The target is a nucleotidyltransferase from an unclassified member of the Planctomycetota, and the sequence used here may be a single domain of it. The site of interest spans helical segments, adjoining loops and part of a strand, and the binder is a helical minibinder of 81 residues.

Target sequence: MGNTRKNRVSKIQKDIKAEPIVRKLQLHRRQIKKLGVKQLGLFGSAARGNMRKNSDVDVVVKFDKTTYRRYLSLKTLLEDILGRDVDLLTMPSVRGRLKEQVMKDYINVSTY

Starting binder: SVEEVEAYLVRLIRRAAARLLERQEREGLTEDEILEILIRIDREIERYLRREGLGSDDVRRLRRKNERLLERIFIRLERRR

In the starting model, helices 2 and 3 of the binder lie against target Thr66, Tyr68, Tyr71 and Leu72, with salt bridges to charged target residues such as Arg69, Asp87 and Arg95. All structures here are predicted, and every binding outcome is computed from their interfaces rather than measured. Each mutant is made from and compared with the parent, the best design up to that point.

## Mutant 1: L38I

L38I gives a predicted gain. Binder Leu38, in helix 2, rests against target Tyr68, and Ile38 does the same. Branching closer to the backbone may fit the aromatic ring better, although the contacts do not show why. This mutant becomes the parent.

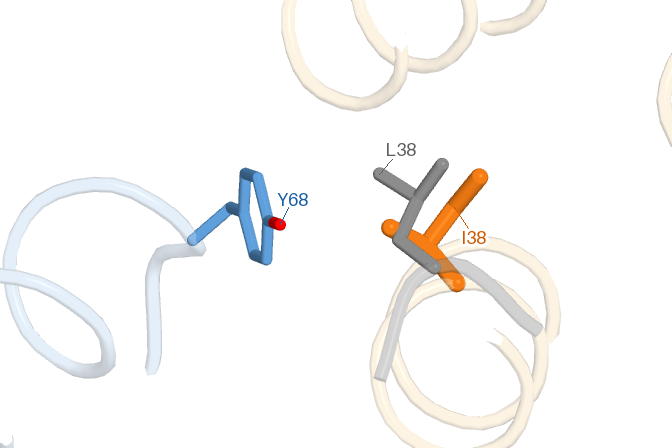
L38I beside target Tyr68, with the old side chain in gray, the new one in orange and the target in blue. The close-ups each come from a single predicted structure, whose polar contacts are dashed; a bond that most other predictions lack is treated as absent in the text.

## Mutant 2: I39M + R43Y

I39M + R43Y is predicted to bind far more weakly. In helix 2 of the parent, Ile39 lies against target Tyr68 and Tyr71, while Arg43 pairs with target Asp87 and touches Leu89. The mutant cannot be placed reliably on the target, so its contacts are unknown. Tyrosine cannot keep the salt bridge, and methionine is longer and more flexible than isoleucine, so either change could be responsible. Neither is kept.

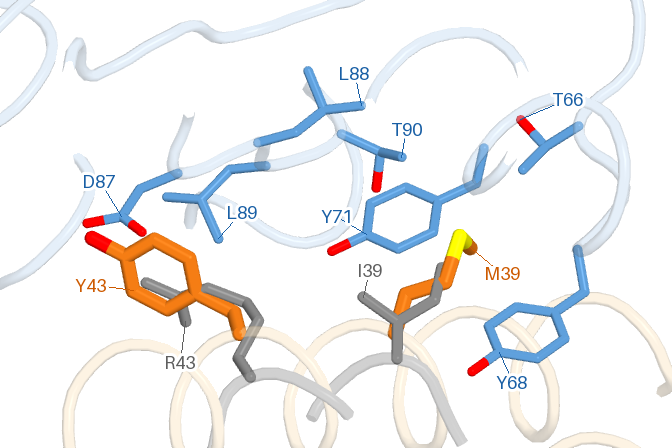
I39M + R43Y, with target residues including Tyr68, Tyr71, Asp87 and Leu89.

## Mutant 3: I39F

With I39F, the modelled interface deteriorates sharply. Binder Ile39 meets target Tyr68 and Tyr71, whereas the Phe39 mutant has no dependable binding mode. Hydrophobicity alone appears insufficient here, perhaps because a rigid ring is too bulky beside the two tyrosines. The parent stands.

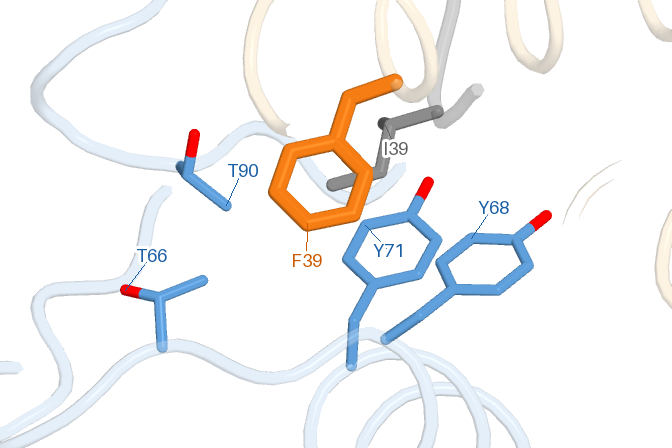
I39F, with target Thr66, Tyr68, Tyr71 and Thr90.

## Mutant 4: I39E

I39E produces a large predicted loss. Again the binder has no trustworthy placement. A carboxylate taking over the contact with target Tyr68 and Tyr71 would probably have to shed water without a compensating positive partner. The change is discarded.

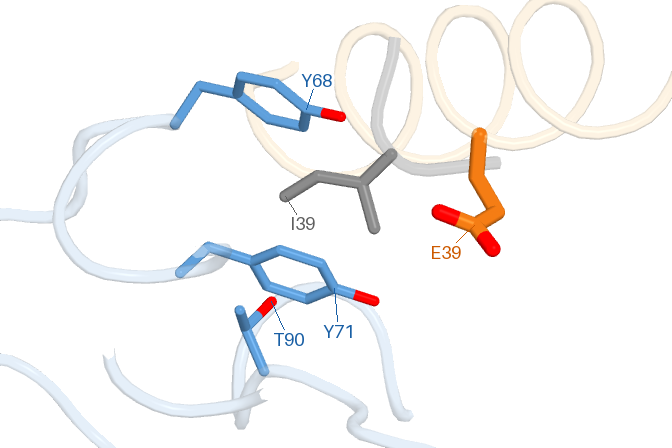
I39E, with target Tyr68, Tyr71 and Thr90.

## Mutant 5: E36K

E36K is predicted to be damaging. Binder Glu36, in helix 2, forms a salt bridge with target Arg95, and with Lys36 the arrangement of the complex becomes uncertain. Reversing the charge plausibly turns an attraction into a repulsion. Glu36 is retained.

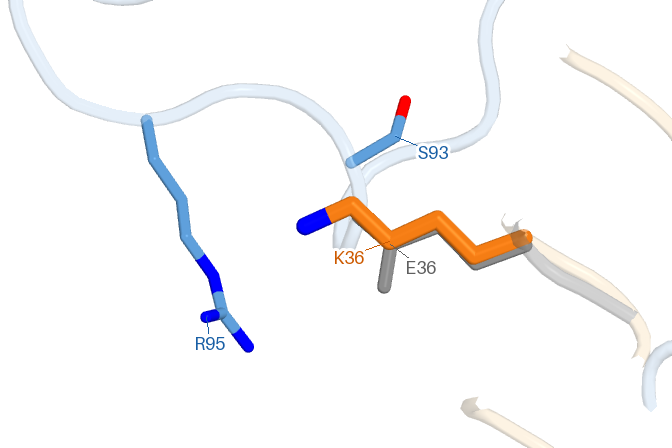
E36K, with target Ser93 and Arg95.

## Mutant 6: D42Q + I75E

With D42Q + I75E, the modelled interaction gets stronger. Binder Asp42, in helix 2, only grazes target Tyr68, Tyr71 and Leu72, whereas the longer, neutral Gln42 hydrogen-bonds to Tyr68. In helix 3, Ile75 has no consistent partner, and Glu75 just reaches the oppositely charged target Arg69. A close approach between two acids, binder Glu46 and target Glu79, also disappears. The contributions cannot be separated here, and both changes pass into the new parent.

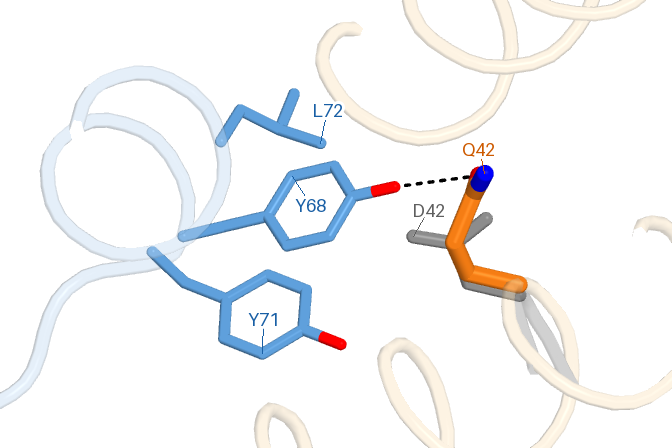
D42Q, with target Tyr68, Tyr71 and Leu72.

## Mutant 7: I39L + E44A

I39L + E44A leads to a large predicted loss. Binder Leu39 keeps the contact that Ile39 makes with target Tyr71 but loses the one with Tyr68. Position 44, also in helix 2, has no regular contact with the target as either glutamate or alanine. Reduced packing may contribute, but an indirect effect of E44A cannot be excluded. The parent is unchanged.

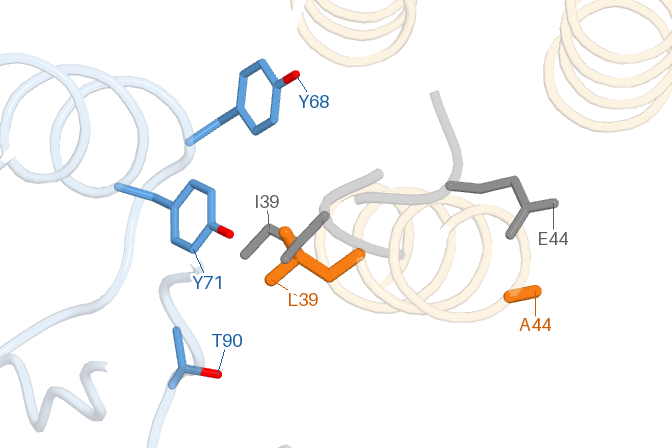
I39L + E44A, with target Tyr68, Tyr71 and Thr90.

## Mutant 8: Q42M

Q42M is predicted to bind more weakly. Binder Met42 touches target Tyr68 but lacks the hydrogen bond made by Gln42. Elsewhere, binder Glu46 again approaches target Glu79, binder Arg63 trades a salt bridge with target Asp85 for contact with Leu72, and binder Ser56 gains a hydrogen bond to Asp85. Despite these side effects, the result suggests that an amide serves better here than nonpolar contact alone. Gln42 stays.

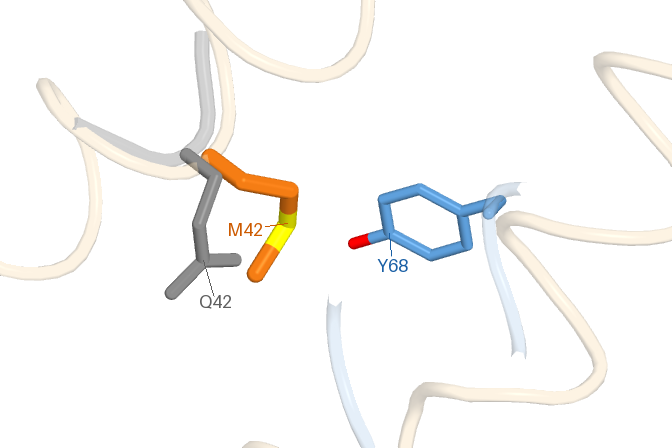
Q42M, with target Tyr68.

## Mutant 9: E31D + I39L

With E31D + I39L, the modelled interface improves greatly. Binder Glu31, in helix 2, only brushes target Lys65 and Thr66, while the shorter Asp31 forms a salt bridge with Lys65. Leu39 this time preserves contact with both target Tyr68 and Tyr71. The binder shifts, so that its Asp32 hydrogen-bonds to target Thr66 and lies against Thr66 and Pro92. In exchange, binder Leu35 leaves target Thr67, and binder Arg43 leaves target Asp87 and Leu89.

The contrast with mutant 7 suggests that the fit of Leu39 depends on the accompanying change, but neither E31D nor I39L is tested alone. Both are carried forward.

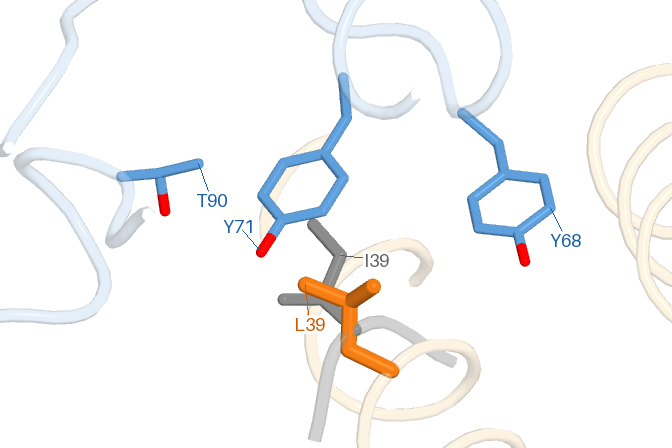
I39L, with target Tyr68, Tyr71 and Thr90.

## Mutant 10: E71T

E71T is predicted to be advantageous. Binder Glu71, in helix 3, touches target Tyr68 and Arg69 and forms a salt bridge with the latter. Thr71 keeps only the packing against Arg69, and binder Asp32 stops packing against target Thr66. These lost contacts do not explain the gain, though a smaller, neutral residue may be easier to accommodate here. The mutant becomes the parent.

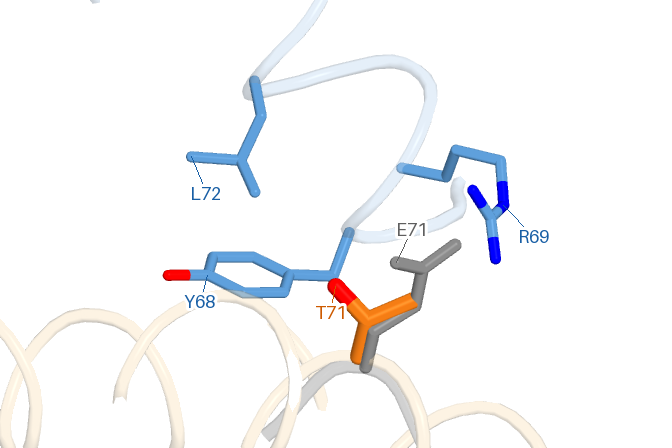
E71T, with target Tyr68, Arg69 and Leu72.

## Mutant 11: E67Q + R81Q

E67Q + R81Q leaves predicted binding about the same. Binder position 67, in helix 3, lies against target Leu72 as either acid or amide. At the binder's C terminus, Arg81 sits near the similarly charged target Lys65, while Gln81 has no persistent contact. Removing that potential repulsion brings no evident benefit, and the pair is not adopted.

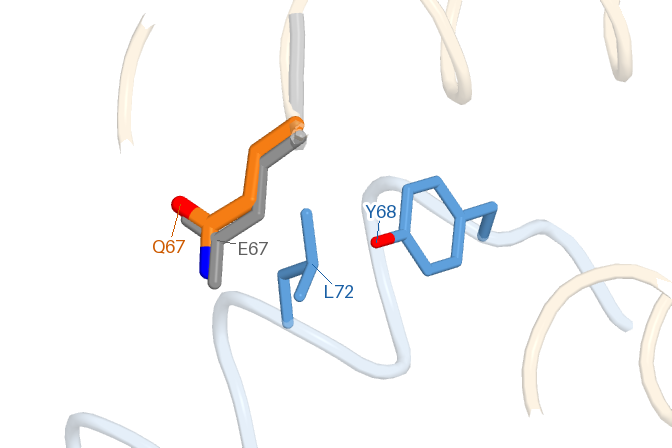
E67Q, with target Tyr68 and Leu72.

## Mutant 12: F74N

F74N makes the modelled interaction much weaker. Binder Phe74, in helix 3, covers target Thr67 and Tyr68, but Asn74 reaches only Tyr68. Helix 2 is affected too: binder Asp31, Leu35 and Glu36 lose their links to target Lys65, Tyr71 and Ser93, respectively. The broad nonpolar ring may therefore help to seat both helices. The change is rejected.

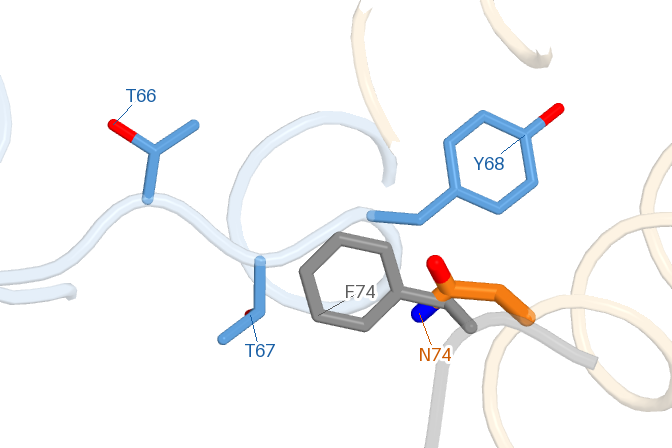
F74N, with target Thr66, Thr67 and Tyr68.

## Mutant 13: F74D

F74D is predicted to be severely damaging. Binder Asp74 still touches target Thr67 and Tyr68, and adds hydrogen bonds to the backbone of Tyr68 and Arg69. The binder moves and picks up some packing elsewhere, but its Asp31 loses the salt bridge to target Lys65 and its Asp32 loses target Thr66 and Pro92. The new bonds apparently cannot repay the loss of the ring and of these contacts. The parent keeps Phe74.

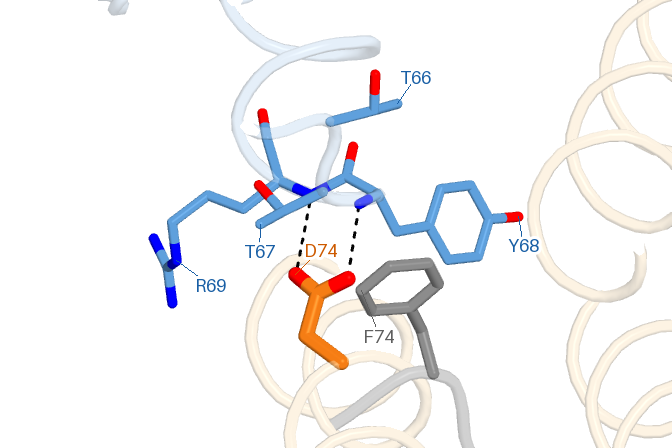
F74D, with target Thr66, Thr67, Tyr68 and Arg69.

## Mutant 14: L70F + F74Y

L70F + F74Y is predicted to bind much more weakly. Both helix 3 positions still meet target Tyr68, but Tyr74 lacks the contact with Thr67. Binder Glu36, Leu39 and Thr71 also part from target Ser93, Tyr68 and Arg69, respectively. Larger side chains may crowd Tyr68 and hold their neighbours away, although neither change can be singled out. Both are dropped.

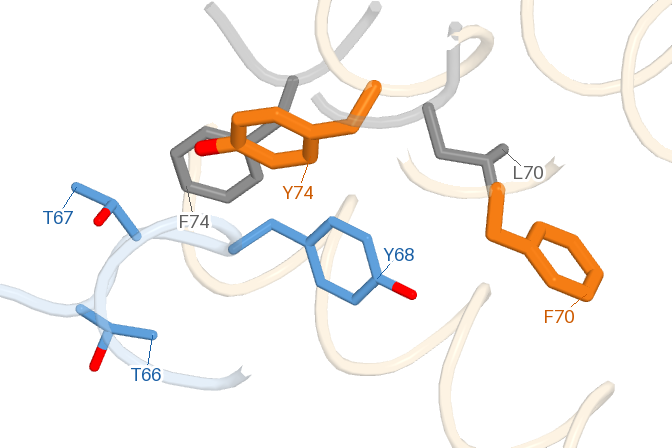
L70F + F74Y, with target Thr66, Thr67 and Tyr68.

## Mutant 15: E67Q

E67Q alone is predicted to be tolerated, with no clear gain or loss. Binder Gln67 rests on target Leu72 as Glu67 does, and binder Asp32 regains its packing against target Thr66. The charge at position 67 seems unimportant, as might be expected opposite a leucine. The parent is retained.

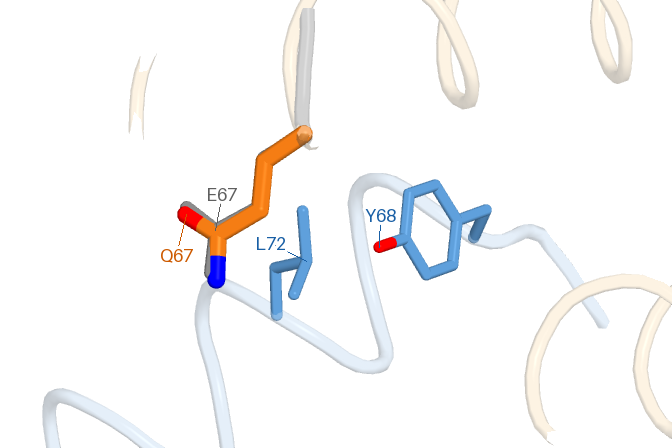
E67Q, with target Tyr68 and Leu72.

## Mutant 16: I73V + F74D

With I73V + F74D, the modelled interface deteriorates markedly. In binder helix 3, Val73 touches target Tyr68, whereas Ile73 has no stable contact, and Asp74 again bonds to the backbone of target Tyr68 and Arg69. As in mutant 13, the binder shifts and its Asp31 and Asp32 lose their links to target Lys65, Thr66 and Pro92. I73V does not rescue F74D, and neither is kept.

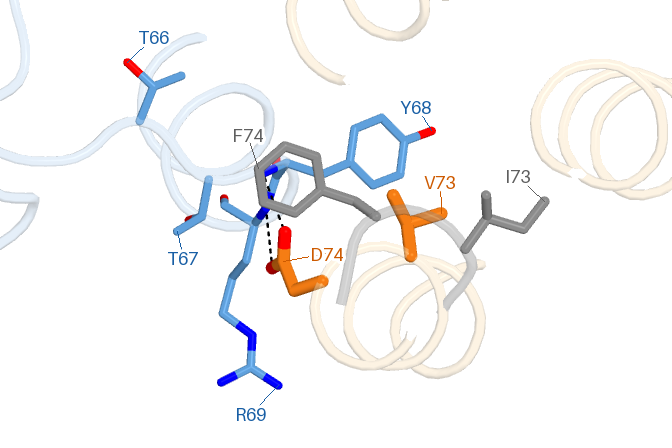
I73V + F74D, with target Thr66, Thr67, Tyr68 and Arg69.

## Mutant 17: R63M + F74D

R63M + F74D gives a large predicted loss. Binder position 63, in helix 3, has no lasting contact in either parent or mutant. Asp74 touches target Thr67 and Tyr68 and bonds to the Tyr68 backbone, while binder Asp31 and Glu36 lose their links to target Lys65 and Ser93. F74D is the likely cause, given its effect alone. The parent stands.

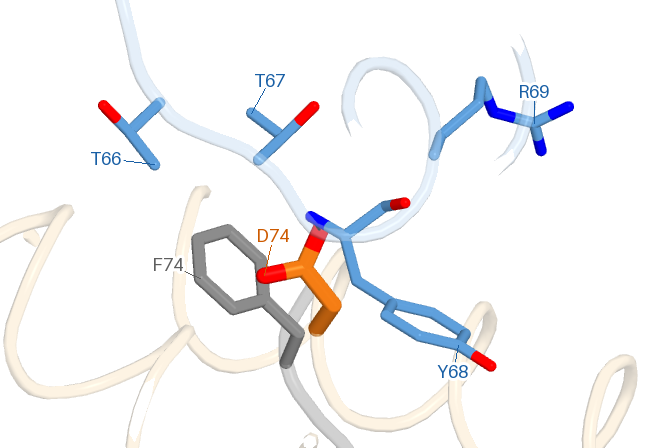
F74D, with target Thr66, Thr67, Tyr68 and Arg69.

## Mutant 18: R19E

R19E leaves the modelled interaction essentially unchanged. Binder position 19 lies in helix 1, away from the target, which probably explains why reversing its charge matters so little. The change is not adopted.

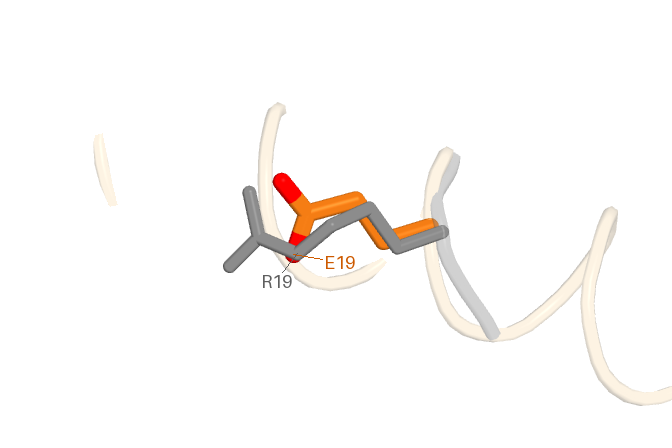
R19E, with no target residue near enough to be drawn.

## Final design

The best design overall is mutant 10, which carries E31D + L38I + I39L + D42Q + E71T + I75E. It is predicted to bind far more tightly than the starting binder, and its interface is modelled with confidence.

Final binder: SVEEVEAYLVRLIRRAAARLLERQEREGLTDDEILEIILRIQREIERYLRREGLGSDDVRRLRRKNERLLTRIFERLERRR

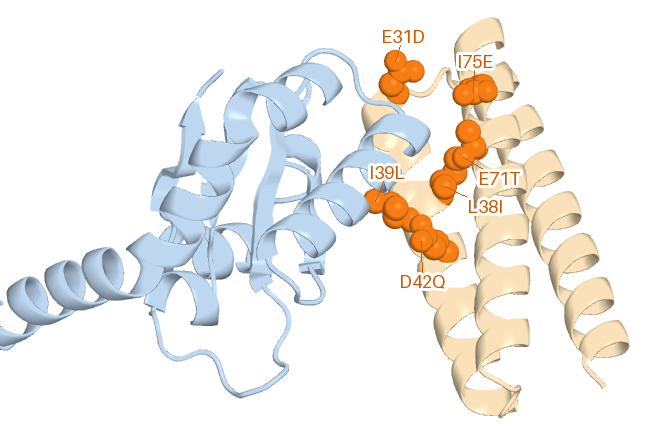
The final complex, with the target in pale blue, the binder in pale orange and side chains that differ from the start as orange spheres.

The predictions favor a binder that surrounds target Tyr68 with closely fitted nonpolar side chains: aliphatic Leu35, Ile38, Leu39 and Leu70, and aromatic Phe74, with Leu35 and Leu39 also reaching target Tyr71. They prefer a hydrogen-bonding glutamine to methionine at binder position 42, and threonine to glutamate at position 71. Around this core, binder acids meet the target's basic residues: Asp31 and Glu78 pair with Lys65, Glu36 with Arg95, and Glu75 with Arg69. Binder Asp32 adds a hydrogen bond to target Thr66. Of these acids, only Glu36 is tested in isolation.

The predictions argue against phenylalanine or glutamate at binder position 39, lysine at 36, and enlarging 70 and 74 together. They also disfavor small polar replacements for Phe74, even ones that add hydrogen bonds to the target backbone.